Interviewer: The target is a DUF7344 domain-containing protein from Halomicrobium.

Target sequence: MGNDCQDEGSGREDPADDERSGQAERPDAPPTPSVAFGLLADKRPRFLLYVLHERGGTMTLDELAPHLAVVANDTTSERLTAETEERVRARLYHADVPKLAECGLVTYDSDSGAVTLTDAGDGLEPYLEFARERERDDVDAFLRRCRRDQEE

Starting minibinder: SEDEEEDDEEPSGPIRVTLAEAPAEFLAIILRDFAEKYDAEVTISFTDLDDGDVTLTIIVTSDDADDIKEVLEKIIKMIKEFQKLVKKVSS

Predicted structure:
């Protein structure tokens, strides 16, 4: 009876890797360290968090996109094209905001387009501040520009 | 004892720091962004340890040796501040 005929239990493959929780519930636990550090490693998520904090915790994607497009393209608000801004807006919607929400750092309202900071990010504040200190000139210029543009 | 290793004035020698894996990956990215701002190249290798920590080996190079020394000093200070931060938060 000893038999090792092939029989690779061709068990079902797992569901697609690209999974999203359908429910937009606020997470109750802090983000895992690995996910949090991976998120803070990208410049756009860091600068998104900087400007949300500066602006009282809530901004829409339409408000965020031109500010982050300036940073991403090393340009000014006056030289920003609508095409470039739309590309950044798409990346915020498809990548940056979902990653921040998965970490529990923001919530996103698809009806209004609003991105809102949560309280769960307190565990990450020291690391975000560490990064801010190392890019202080860029961050200060970015936030000054954001304030100036809003007052028009 | 055969030779002295005190060959000085090459500021691009390796820097080593040991951290948990996730903080180490974060630090490596911040260091690369920092060095690029000063037109320096940073090579970072990770060496996994048995306990889950990693050791970063950091090599900074540039065509201008004077700039390299200044960049290295800033990087070393940054690493020490980050280690202190990680200890503080984890205690």
């Amino acid at each position: 009876m000893g038999n090792d005929c092939q029989d690779e239990g061709s068990g079902r493959e797992d569901p697609a890797d690209d999974e999203r929780s359908g429910q937009a519930e606020r997470p109750d636990a802090p983000p895992t360290p690995s996910v949090a550090f991976g998120l803070l490693a990208d410049k756009r998520p860091r600068f998104l968090l900087y400007v949300l904090h500066e602006r009282g915790g809530t901004m829409t994607l339409d408000e965020l996109a031109p500010h982050l497009a300036v940073v991403a393209n090393d340009t000014t608000s006056e030289r920003l094209t609508a095409e470039t801004e739309e590309r950044v807006r798409a990346r915020l919607y498809h990548a940056d905001v979902p990653k921040l929400a998965e970490c529990g750092l923001v919530t996103y309202d698809s009806d209004s387009g609003a991105v809102t900071l949560t309280d769960a990010g307190d565990g990450l504040e020291p690391y975000l501040e560490f990064a801010r200190e190392r890019e202080r000139d860029d961050v200060d210029a970015f936030l000054r520009r954001c304030r100036r543009d809003q007052e028009e | 004892s055969e030779d002295e290793e005190e060959d000085d004035e090459e500021p691009s020698g390796p820097i080593r720091v040991t951290l948990a894996e996730a903080p180490a990956e974060f630090l490596a990215i911040i260091l690369r962004d920092f060095a690029e701002k000063y037109d320096a190249e940073v090579t970072i290798s990770f060496t996994d340890l048995d306990d889950g920590d990693v050791t970063l080996t950091i090599i900074v190079t540039s065509d201008d040796a004077d700039d390299i020394k200044e960049v290295l000093e800033k990087i070393i200070k940054m690493i020490k501040e980050f280690q202190k931060l990680v200890k503080k938060v984890s205690s």

Designer: Every structure and outcome here is a computed prediction, not a laboratory measurement.

Interviewer: Is this binder improved by P23W?

Designer: It appears not; predicted binding worsens sharply. The binder's Pro23, in helix 1, rests against the target's Phe37. With tryptophan there, no reliable complex emerges, perhaps because the double ring is too bulky.

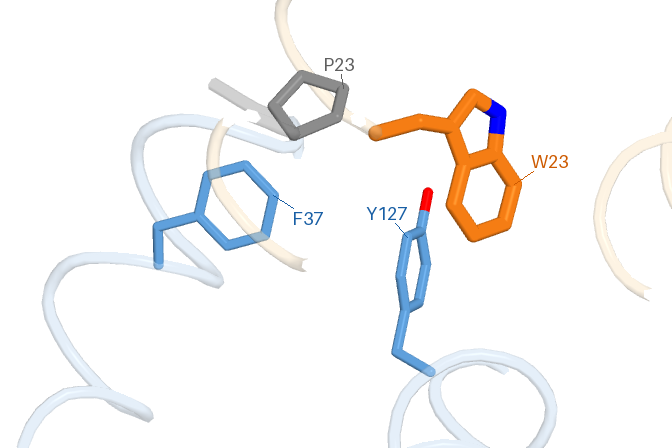
P23W near the target's Phe37 and Tyr127, with the old side chain gray, the new one orange and target residues blue. Throughout, dashed lines are the polar contacts of just the one model drawn; a bond that most other predictions lack is treated as absent in the text.

Interviewer: Is F26N/F82H/L85Q a gain-of-affinity combination?

Designer: No, predicted affinity collapses, and the binder cannot be placed with confidence. Its Phe26 in helix 1 and Phe82 and Leu85 in helix 2 all meet the target's Tyr127 and Phe130. Polar replacements probably suit that aromatic surface poorly, though their separate effects are unknown.

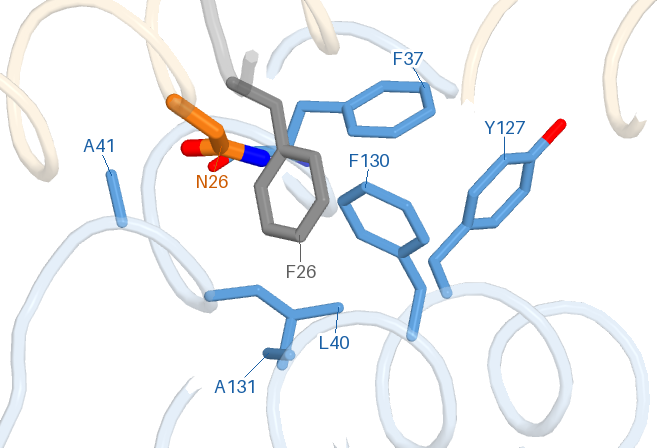
F26N laid onto the earlier pose, near the target's Phe37, Leu40, Tyr127 and Phe130.

Interviewer: Can the M78Y variant out-bind the baseline?

Designer: No, the prediction is about a tie, so methionine stays. Both side chains reach from helix 2 to the target's Phe130 and Arg134, suggesting the ring fits but adds little.

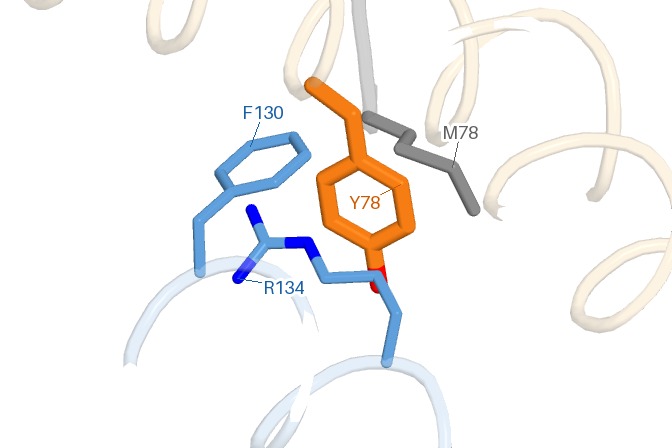
M78Y beside the target's Phe130 and Arg134.

Interviewer: Does I30L improve the binder?

Designer: It appears so; predicted binding strengthens, and this becomes the baseline. In helix 1, isoleucine touches the target's Arg134, whereas leucine meets its Phe130. Branching farther from the backbone may help leucine reach that ring. The binder's Ala22 also picks up the target's Ser34.

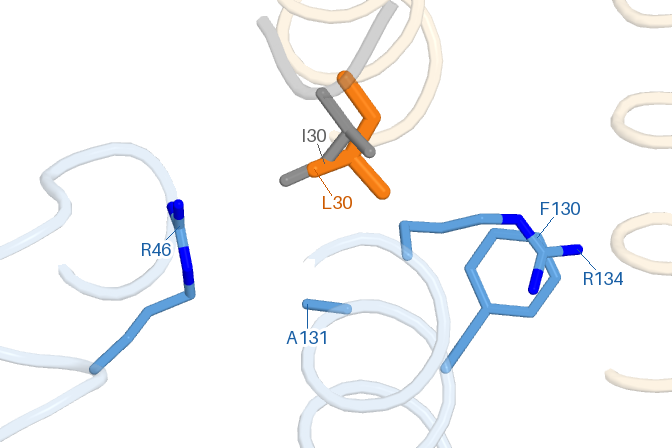
I30L among the target's Arg46, Phe130, Ala131 and Arg134.

Interviewer: Is E81F a gain-of-affinity substitution?

Designer: No, predicted affinity drops steeply, leaving no dependable pose. The binder's Glu81, in helix 2, forms a salt bridge with the target's Arg134. Phenylalanine cannot supply that charge, which likely explains the loss.

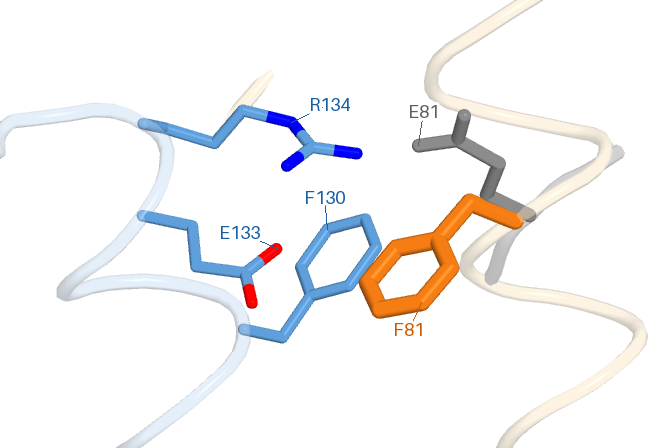
E81F laid onto the earlier pose, near the target's Phe130, Glu133 and Arg134.

Interviewer: Can M78D/F82M/V86F out-bind the baseline?

Designer: No, it is predicted to fall far short, with its placement uncertain. The original helix 2 residues together cover the target's Tyr127, Phe130 and Arg134. Charge beside a ring, a lost aromatic at 82 or crowding at 86 could each be responsible.

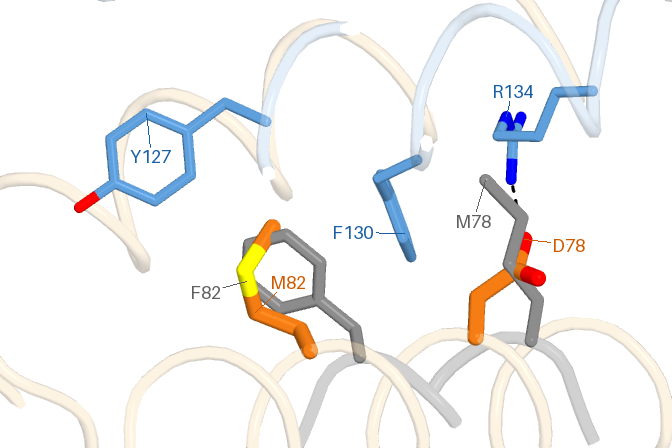
F82M and M78D near the target's Tyr127, Phe130 and Arg134.

Interviewer: Is the binder improved by D8L?

Designer: It appears not; predicted binding hardly changes, so aspartate remains. Neither residue makes lasting contact with the target from this loop position.

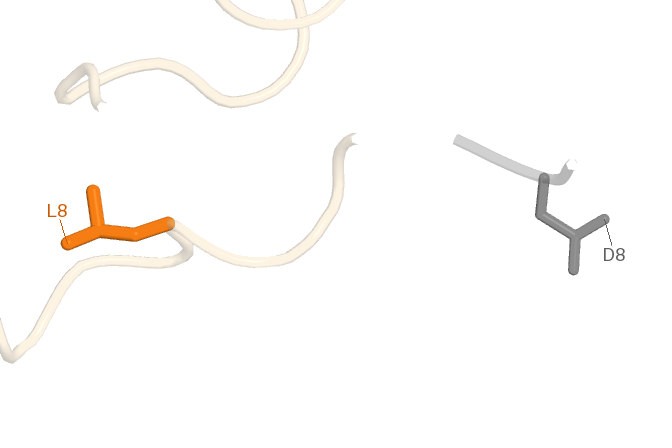
D8L, with the old binder laid onto the new pose and no target residue close enough to draw.

Interviewer: Does P11G/I58V/V89H gain affinity?

Designer: No, predicted affinity falls heavily, and no convincing complex forms. The binder's Pro11, in a loop, and Ile58, in strand 3, have no regular target partners, while its Val89 in helix 2 meets the target's Pro126. Histidine may disturb that nonpolar contact, but the other substitutions could affect the fold.

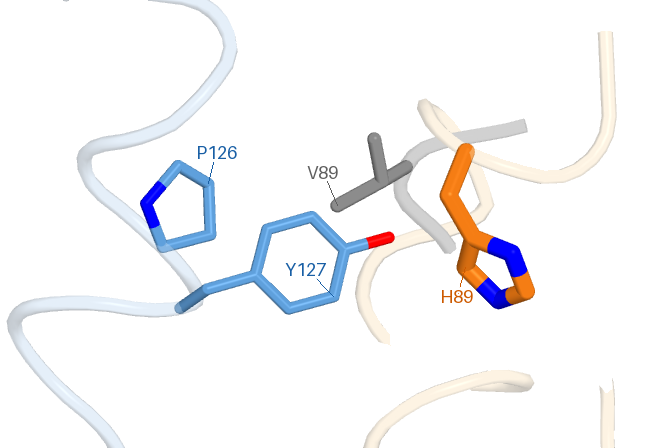
V89H laid onto the earlier pose, near the target's Pro126 and Tyr127.

Interviewer: Can F26Y/E81W/V89T out-bind the baseline?

Designer: No, it trails badly in the prediction, without a trustworthy pose. Position 26 adds a hydroxyl where phenylalanine meets the target's Phe37, Leu40 and Tyr127. Position 81 gives up the charge that pairs with the target's Arg134, and 89 turns more polar beside its Pro126. Any of these might hurt.

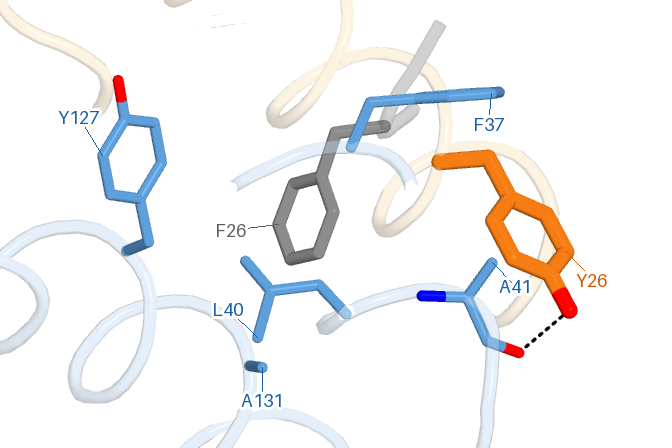
F26Y among the target's Phe37, Leu40, Ala41, Tyr127 and Ala131.

Interviewer: Is the binder improved by A22F/L30M/M78L?

Designer: It appears not; modelled binding worsens. The pose shifts, and position 22 in helix 1 trades the target's Ser34 and Phe37 for its Leu124 and Tyr127. The binder's Met30 reaches more target residues, but its Leu78 only grazes the target's Phe130 and Arg134, and its Pro23 loses the target's Phe37. The larger residue at 22 may force the shift, though it is not tested alone.

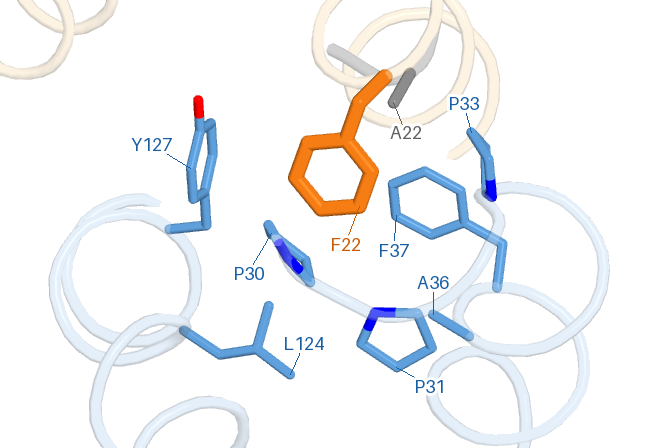
A22F, with the old binder laid onto the new pose, near the target's Pro33, Phe37, Leu124 and Tyr127.

Interviewer: Is P23M/E25D/M78I a gain-of-affinity combination?

Designer: Yes, predicted affinity improves greatly, and all three carry forward. The binder's Met23 still meets the target's Phe37, and its Ile78 keeps the target's Phe130 and Arg134. In helix 1, Asp25 brushes the target's Ala41, where glutamate had no steady contact. The binder's Phe26 gains the target's Phe130, and its Phe82 swaps the target's Tyr127 for Phe37. The helices may sit better on these rings, but no single substitution can take the credit.

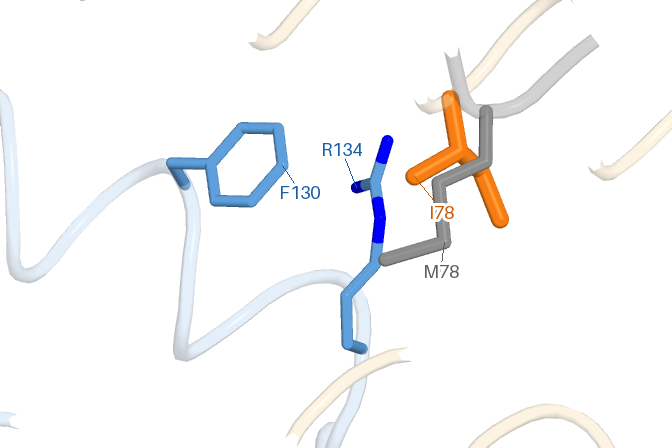
M78I beside the target's Phe130 and Arg134.

Interviewer: Can the V89N variant out-bind the baseline?

Designer: No, it is predicted to bind far more weakly. The binder's Val89 now touches the target's Pro33, Phe37 and Tyr127, and asparagine keeps only Tyr127. The binder's Leu85 also loses the target's Phe37. A polar amide seems a poor match for this hydrophobic patch.

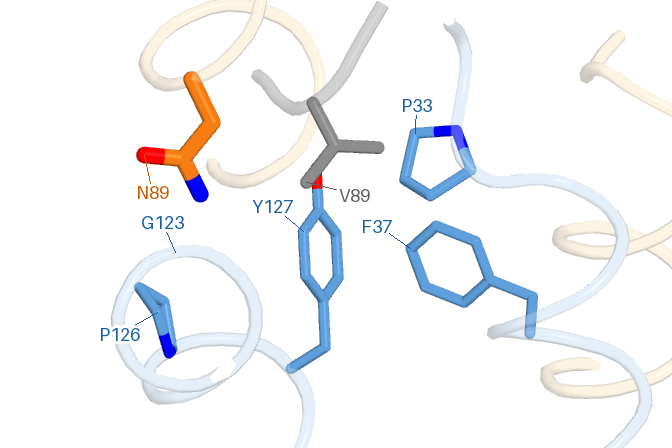
V89N near the target's Pro33, Phe37, Pro126 and Tyr127.

Interviewer: Does A22V/M23F/L30F improve the binder?

Designer: It appears not; predicted binding is much worse, with no settled pose. In the baseline, positions 22 and 23 lie against the target's Phe37, and 30 against its Phe130, Ala131 and Arg134. Enlarging all three may overfill the interface.

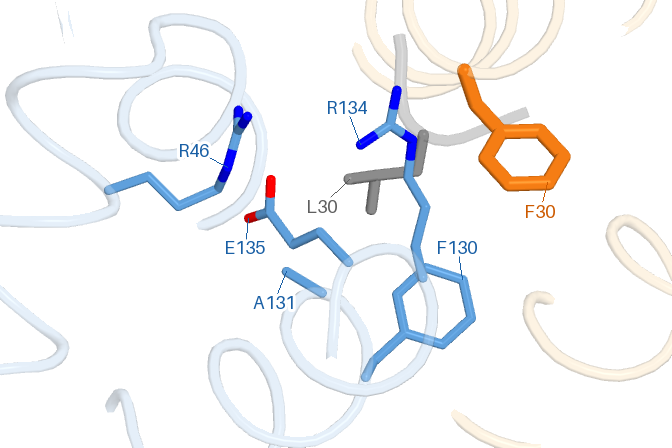
L30F near the target's Phe130, Ala131, Arg134 and Glu135.

Interviewer: Is F82R a gain-of-affinity substitution?

Designer: No, it severely reduces predicted affinity, and the binding mode becomes unclear. The binder's Phe82 contacts both Phe37 and Phe130 of the target. Arginine would probably bury an unpaired charge there.

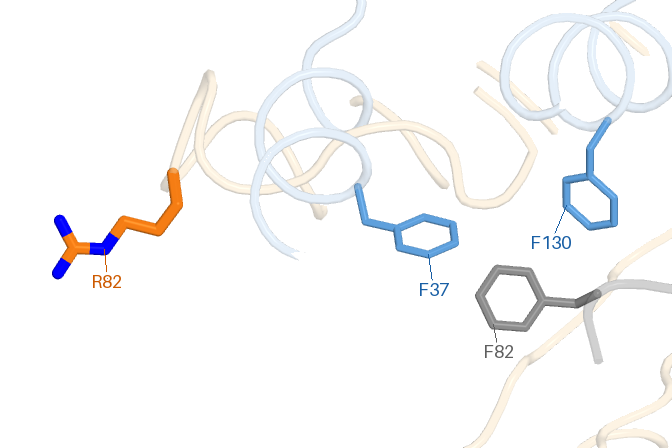
F82R laid onto the earlier pose, near the target's Phe37 and Phe130.

Interviewer: Can the S90T variant out-bind the baseline?

Designer: No, it falls short in the prediction. In the loop after helix 2, serine skims the target's Pro33, and threonine sits more firmly against it. The binder's Leu19 also gains the target's Pro33, Ser34 and Phe37. These added contacts do not explain the decline.

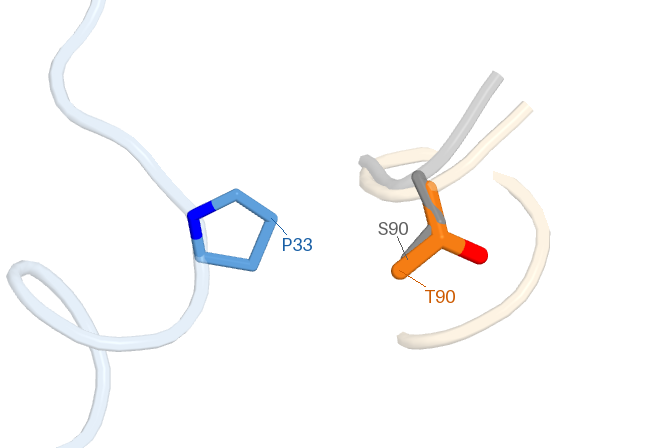
S90T beside the target's Pro33.

Interviewer: Is the binder improved by D33K?

Designer: It appears so; predicted binding improves, making this the baseline. The binder's Asp33, in helix 1, sits near the target's Glu135, another negative charge. Lysine lies along that glutamate and forms a salt bridge with the target's Asp138, apparently turning repulsion into attraction.

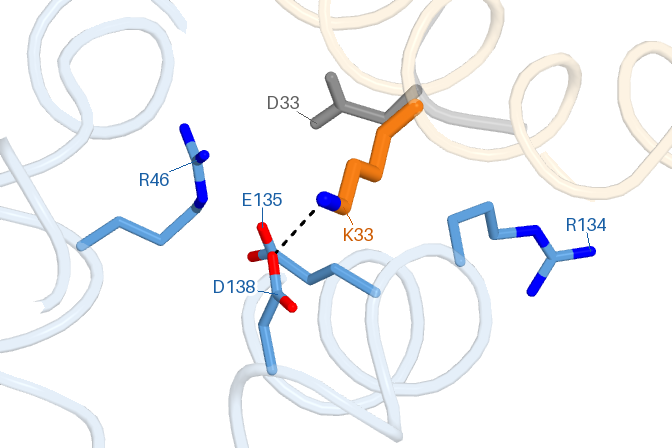
D33K near the target's Arg46, Arg134, Glu135 and Asp138.

Interviewer: Is L27Y a gain-of-affinity substitution?

Designer: No, predicted affinity plunges, and the model finds no secure pose. The binder's Leu27, in helix 1, leans on the target's Phe130. Tyrosine may be too large or too polar for that spot.

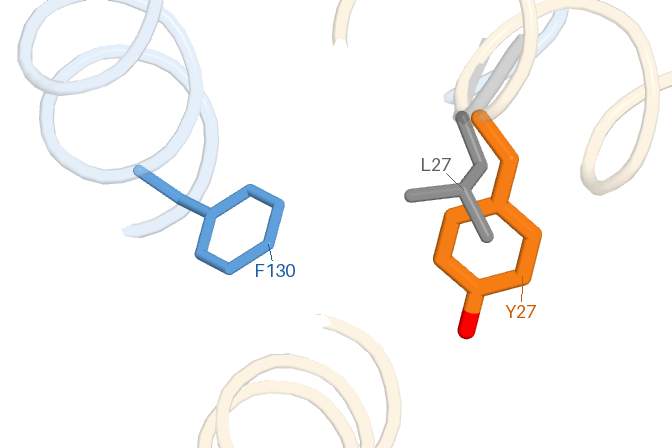
L27Y beside the target's Phe130.

Interviewer: Which design comes out best?

Designer: The one carrying P23M/E25D/I30L/D33K/M78I. It has a confidently modelled interface and is predicted to bind far better than the starting design.

Final sequence: SEDEEEDDEEPSGPIRVTLAEAMADFLAILLRKFAEKYDAEVTISFTDLDDGDVTLTIIVTSDDADDIKEVLEKIIKIIKEFQKLVKKVSS

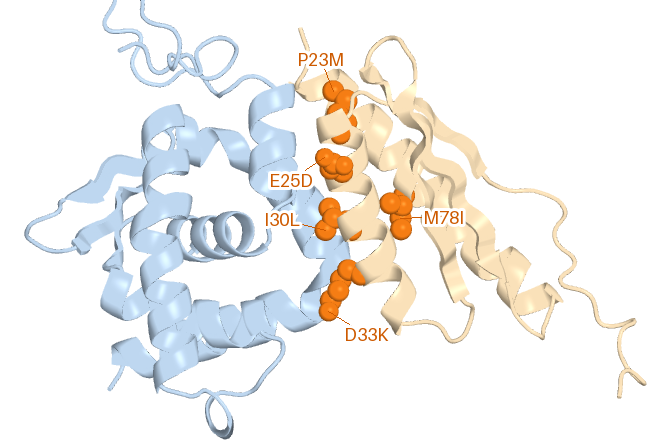
The final complex, with the target pale blue, the binder pale orange and side chains that differ from the start as orange spheres.

Interviewer: What does this target want from a binder?

Designer: The predictions favor two helices covering the target's Phe37, Tyr127 and Phe130 with hydrophobic side chains. On the binder, that means phenylalanine at 26 and 82, leucine at 27, 30 and 85, and valine at 86 and 89. The best design also has a small alanine at 22, methionine at 23 and isoleucine at 78, although these are not individually established.

They also favor complementary charges beside that patch: the binder's Glu81 for the target's Arg134, and its Lys33 for the target's Glu135 and Asp138. They disfavor polar or charged residues at 82 and 89, large aromatics at 23 and 27, threonine at 90, and giving up the acid at 81.